# Nanobody design review: plasmid maintenance system killer

The target is plasmid maintenance system killer, a protein of the kind found in bacterial toxin–antitoxin systems. The site combines its N-terminal segment with two helical stretches, and the binder is a nanobody (VHH).

Target sequence: MIRSFAEPETEHVWRGERSRKLPGDIQSTARRKLRQLNRTTKLQDLRVPAGNRLEQLKGFTPLRYSLRINDQWRITFHWSNGGADDVRIEDYHRG

Starting nanobody: QVQLVESGGGVVQPGRSLRLSCAASGFTGYVIEMGWYRQAPGKQRELVASIDVIDGDTNYADSVKGRFTISRDNSKNTMYLQMNSLKPEDTAVYYCATQEWKGYRATLYWGQGTQVTVSS

This is the structural model for those sequences.
């Protein structure tokens, strides 16, 4: 279950509002994955479908995870006690 | 204050139907999803069905797909769960729940629960 968003644009997509700062072509997919995240109580359930590519991000306390939207965009969130905090849609880079 | 009031529980025979209602009031923030959860004795609370109050999208637990239908009356801020073809395994306390959003943070609210018992 989602407890908080990290910034306004992610919350706008969650609400069903169009974000002018995020690509228009990812917002429907991002919203669907946010809904999946909100109804999730066991983190392991996010491994399905495989396209989610659930990954743990290094160096975070509480632990932070990533769900793939596409090759360029992802949803990141802290996970603890069956819920998600500081949920963010972000552009992801490969170093 | 947010209040969620469930009704419609009862004792029924297998194969029969019940309709649960959840009247919601007192929001000062916004709501995106509402849901029905259930808890059988000795088990953890589980999601049964949810509905998006903006676009009407629904989600169901696999164990109830094709038998249960969630719906919402926007004009009355009331959520329903139509439960058809009830089985003894559906015996539980049923709760409605929602999150109220204020800014970027949510508060979770639960109703008191309504008992559903399916037995012959």

All structures and binding effects described here are computed predictions, and none has been measured. Residues are numbered sequentially along each chain, without an antibody numbering scheme.

In the starting model, the binder's CDR1 meets target Glu11, Trp14 and Arg15 and reaches across to Arg35 and Asn38. CDR2 faces target Arg35 and Arg39, while CDR3 runs along the target from Met1 to Phe5. Each trial makes one mutation in the parent, the best design so far, and is judged against it.

## CDR1 and the helix bearing target Trp14

Trial 1 makes I32E, replacing a binder isoleucine that rests against target Trp14 and Arg15. The variant comes out behind in the prediction and is dropped. Glu32 still touches Trp14 and forms a salt bridge with target Arg35, but it leaves Arg15. Among other shifts, binder Glu33 loses its own contact with Arg35. The new ion pair probably does not repay the loss of nonpolar surface beside the tryptophan.

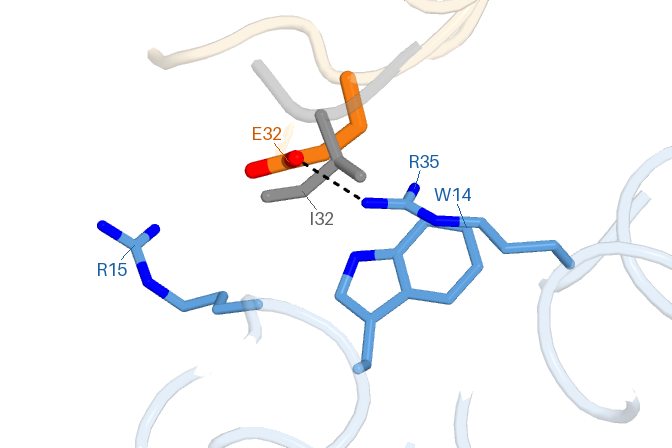
I32E is shown with target Trp14, Arg15 and Arg35, with the old side chain in gray, the new one in orange and target residues in blue. Each close-up shows one of several predicted models, with close polar atoms joined by dashes; some don't hold up in repeat predictions, and the text doesn't count them.

In trial 2, Y30Q changes the binder tyrosine that hydrogen-bonds to target Glu11 and lies against Arg15. This design is predicted to bind more weakly, so the parent stands. Gln30 hydrogen-bonds to Arg15 and gives up Glu11. A likely reason for the decline is that tyrosine serves both partners, offering a flat ring to one and a hydroxyl to the other.

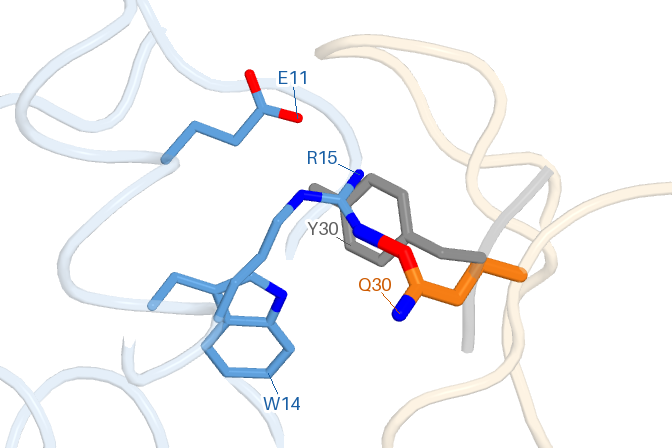
Y30Q is shown with target Glu11, Trp14 and Arg15.

Trial 3, I32D, returns to the binder isoleucine against target Trp14 and Arg15. It is inferior by the score, and Ile32 stays. Asp32 touches and hydrogen-bonds to Trp14 and forms a salt bridge with Arg15, while binder Tyr30 loses its bond to target Glu11. Both acids thus gain a salt bridge yet fall behind, which suggests that stripping water from a carboxylate costs too much here.

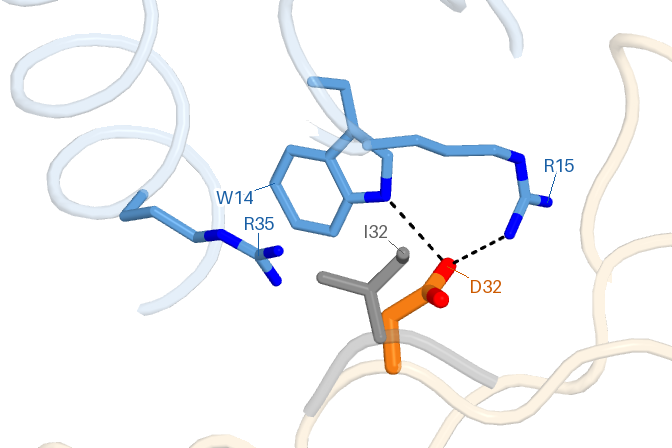
I32D appears beside target Trp14, Arg15 and Arg35.

## Positions across the three CDRs

Trial 4 makes I54M in CDR2, where the isoleucine only grazes target Arg15. The prediction is essentially unchanged, and the parent is retained. Met54 is just as marginal a neighbor of Arg15, so the side chain probably contributes little in either form.

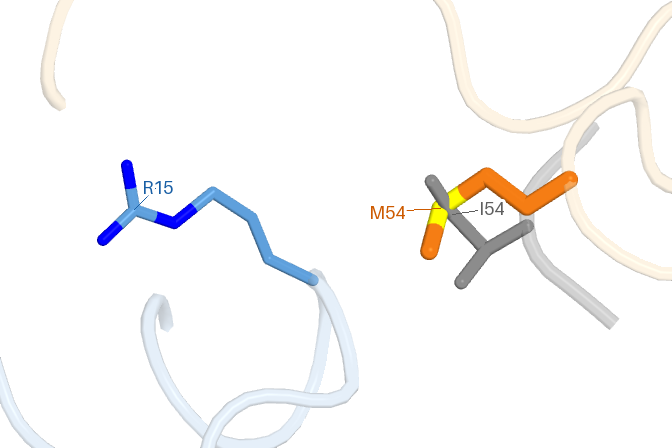
I54M is shown with target Arg15.

Trial 5 introduces G103L at a CDR3 glycine that makes only glancing contact with target Glu11. The variant comes out ahead in the prediction and becomes the parent. Leu103 has no consistent contact with the target, so contacts do not explain the gain. Replacing a flexible glycine might steady the loop, but that is conjecture.

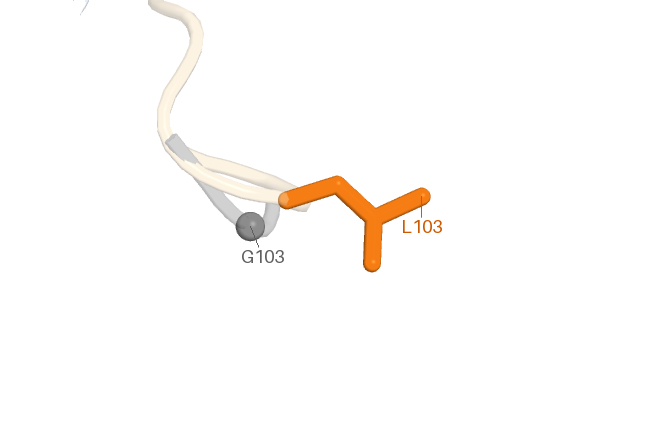
G103L is shown with no target residue near enough to be drawn.

In trial 6, L108I alters the CDR3 leucine that lies against target Met1. Predicted binding is weaker, and Leu108 is kept. Ile108 still touches Met1 and also reaches target Arg3, so no lost partner accounts for the result. Branching closer to the backbone may fit this spot less comfortably.

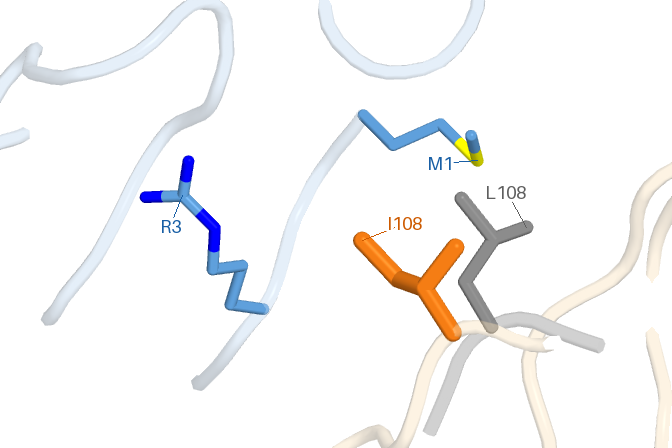
L108I appears with target Met1 and Arg3.

Trial 7 makes Y30M in CDR1, where the parent's tyrosine hydrogen-bonds to target Glu11 and sits against both Glu11 and Arg15. The design comes out far behind in the prediction and is discarded. Met30 retains only the Arg15 contact. Like glutamine, methionine gives up both the aromatic ring and the bond to Glu11. It also makes no substitute hydrogen bond, which may explain the large loss.

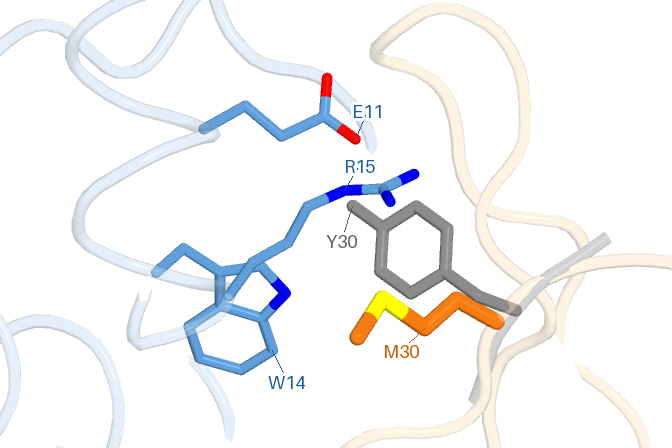
Y30M is shown with target Glu11, Trp14 and Arg15.

Trial 8, V53T, changes a CDR2 valine that has no persistent contact with the target. The two designs are about level by the score, and Val53 remains. Threonine finds no partner on the target either, as might be expected for a side chain of similar shape.

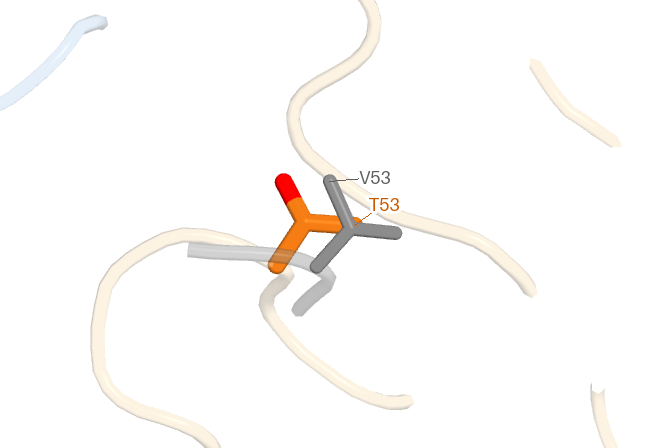
V53T is shown with no target residue within drawing distance.

## CDR3 and the target's N-terminal segment

Trial 9 makes R105I at a binder arginine that leans on target Ser4. Predicted binding stays about the same, and the mutation is not adopted. Ile105 only brushes target Arg3 and Ser4. Apparently neither the positive charge nor close contact with Ser4 contributes much.

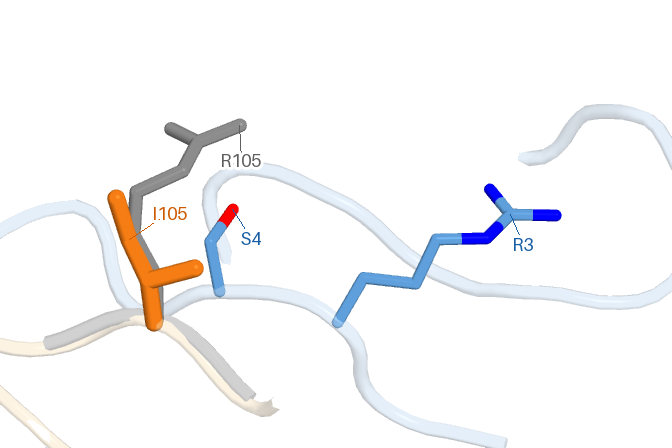
R105I appears with target Arg3 and Ser4.

In trial 10, Q99I replaces a binder glutamine that touches target Met1 and hydrogen-bonds to both Asn38 and the backbone of Ile2. The variant is far inferior by the score and is set aside. The model cannot place it reliably, so no new contacts can be described. Isoleucine's side chain cannot form hydrogen bonds, and losing the amide that links two parts of the target is a plausible cause.

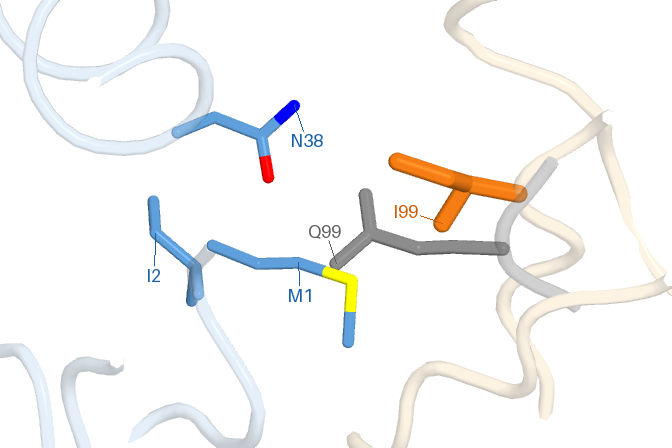
Q99I is shown with target Met1, Ile2 and Asn38.

Trial 11 applies R105Y to the binder arginine beside target Ser4. It comes out neither ahead nor behind in the prediction, leaving the parent in place. Tyr105 preserves the Ser4 contact. With charged, aliphatic and aromatic side chains faring alike, the position appears permissive.

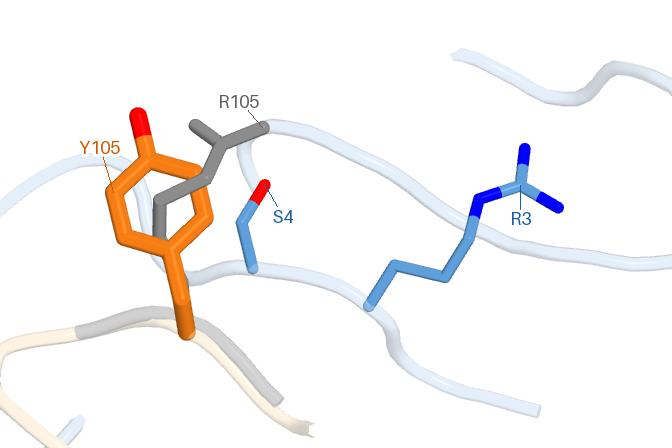
R105Y appears with target Arg3 and Ser4.

Trial 12 makes A106Q, where the binder alanine touches target Arg3 and shares a main-chain hydrogen bond with it. The variant is predicted to bind more weakly and is not carried forward. Gln106 keeps both interactions and adds a hydrogen bond to the backbone of target Ile2. These contacts do not explain the decline, although confining a longer polar side chain beside the paired backbones could carry a cost.

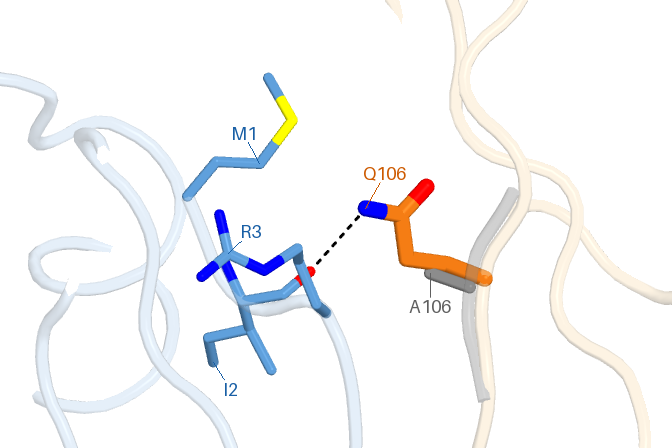
A106Q is shown with target Met1, Ile2 and Arg3.

Trial 13, W101L, changes the binder tryptophan that sits among target Ile2, Arg3, Phe5 and Trp14. The prediction puts it far behind the parent, so Trp101 stays. No dependable bound arrangement emerges for the variant. Leucine is also hydrophobic, but it is probably too small to span the surface that the broad indole ring covers between the N-terminal segment and the helix.

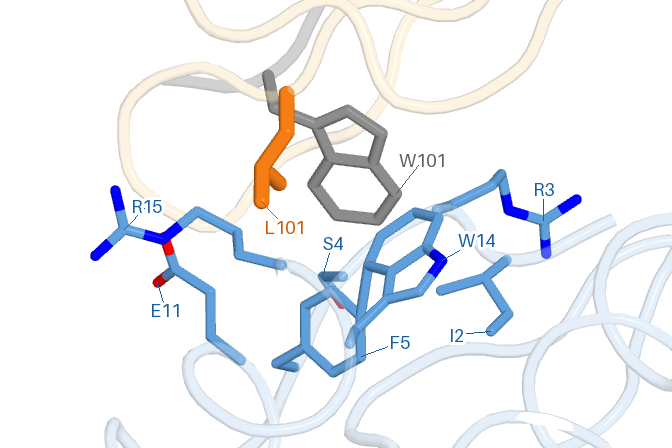
W101L is shown with target Ile2, Arg3, Ser4, Phe5, Glu11, Trp14 and Arg15.

## CDR2 and target Arg35 and Arg39

Trial 14 makes D52N at a binder aspartate that forms a salt bridge with target Arg35. The design is predicted to bind more tightly and becomes the parent, now G103L/D52N. Asn52 stays against Arg35, while binder Asp55 and Asp57 each gain a salt bridge to that arginine. Removing one charge from a cluster of acids may ease repulsion within the loop and let the others approach. The ion pairing moves to neighboring residues, a change that inspecting position 52 alone would miss.

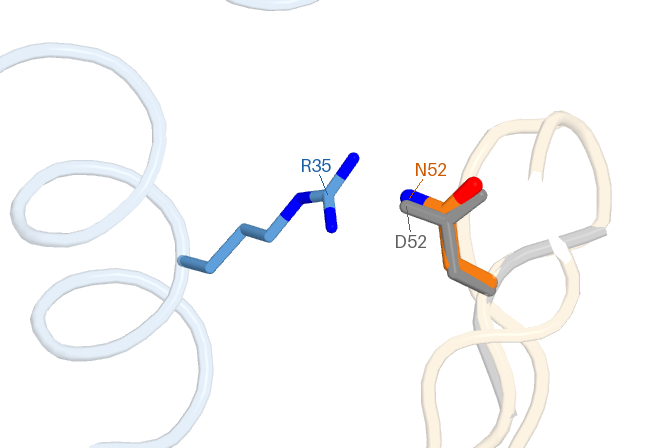
D52N appears with target Arg35.

In trial 15, S50P replaces a binder serine that scarcely reaches target Arg39. The variant is superior by the score, and the parent becomes G103L/D52N/S50P. Pro50 rests against Arg39, and binder Asp57 gains both a salt bridge and a backbone hydrogen bond to that arginine, while binder Asn59 loses contact with it. The proline ring may supply a nonpolar surface for the arginine and favor a local shape that brings Asp57 into reach.

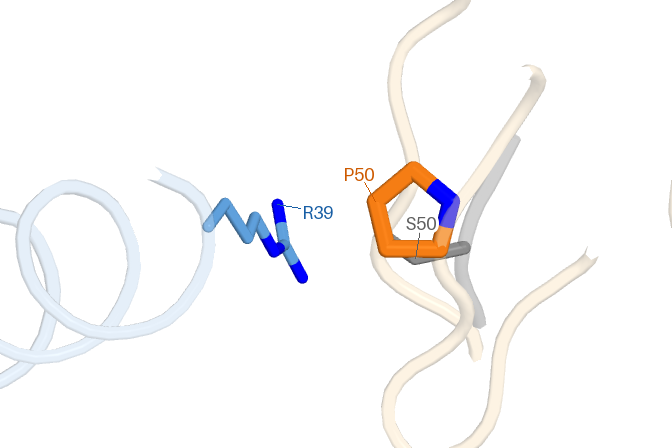
S50P is shown with target Arg39.

## CDR3 beside target Asn38 and Ser4

Trial 16 makes Q99T at the binder glutamine that contacts target Met1 and hydrogen-bonds to Asn38 and the Ile2 backbone. It comes out behind in the prediction, and Gln99 is retained. Thr99 still touches Met1 but makes neither hydrogen bond. Nearby, binder Trp101 gains contact with target Ser4, and binder Tyr104 no longer lies against Phe5. Together with Q99I, this suggests that the position needs both a polar group and the length to deliver it.

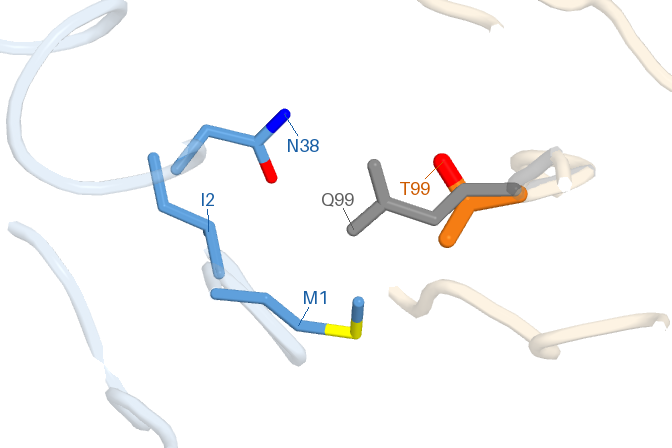
Q99T appears with target Met1, Ile2 and Asn38.

Trial 17 makes R105Y in the current parent, whose arginine only skims target Arg3 and Ser4. The prediction shows no appreciable difference, and Arg105 stays. Tyr105 settles against Ser4, a contact that again seems to matter little.

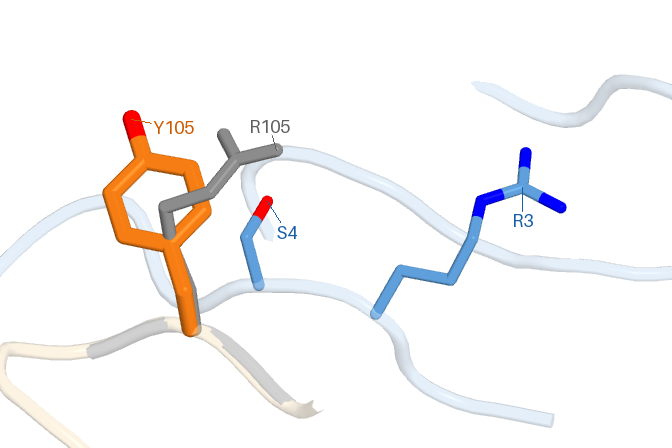
R105Y is shown beside target Arg3 and Ser4.

## The interface as a whole

The best design is S50P/D52N/G103L. It comes out far ahead of the starting nanobody in the prediction, and its interface is modelled with confidence.

Final nanobody: QVQLVESGGGVVQPGRSLRLSCAASGFTGYVIEMGWYRQAPGKQRELVAPINVIDGDTNYADSVKGRFTISRDNSKNTMYLQMNSLKPEDTAVYYCATQEWKLYRATLYWGQGTQVTVSS

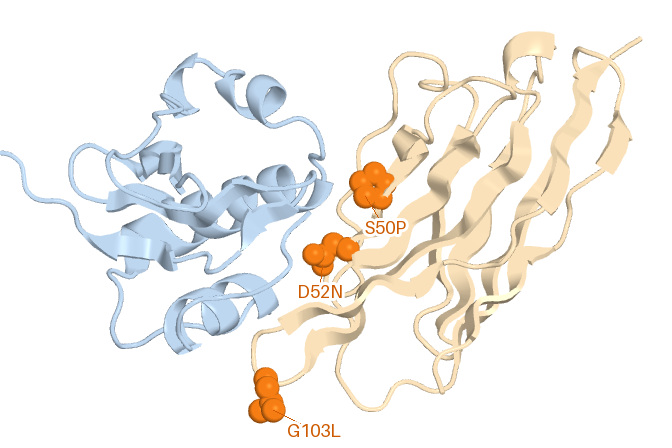
The final complex is shown with the target in pale blue, the binder in pale orange and the side chains that differ from the start as orange spheres.

Along the target's N-terminal segment, the predictions favor a CDR3 with a large aromatic residue, Trp101, and a long amide, Gln99, that reaches target Ile2 and Asn38. Binder Tyr104 and Ala106 pair their backbones with target Phe5 and Arg3, respectively, although no trial tests Tyr104. Alanine is preferred to glutamine at binder position 106, and leucine to isoleucine at 108. Leucine is favored over glycine at 103 despite lacking a steady partner.

In CDR1, the predictions favor Tyr30, with its ring and its hydrogen bond to target Glu11, and nonpolar Ile32 against target Trp14 and Arg15. Opposite target Arg35 and Arg39, they favor neutral Asn52 and Pro50, with binder Glu33, Asp55 and Asp57 supplying the salt bridges in the final model. Binder positions 53, 54 and 105 are indifferent to the few substitutions tried.

The predictions argue against acids at binder position 32, against giving up the aromatic ring at 30 or 101, and against a short or nonpolar side chain at 99. An added contact is not enough to recommend a mutation, since several variants gain a hydrogen bond or salt bridge and are still predicted to bind more weakly.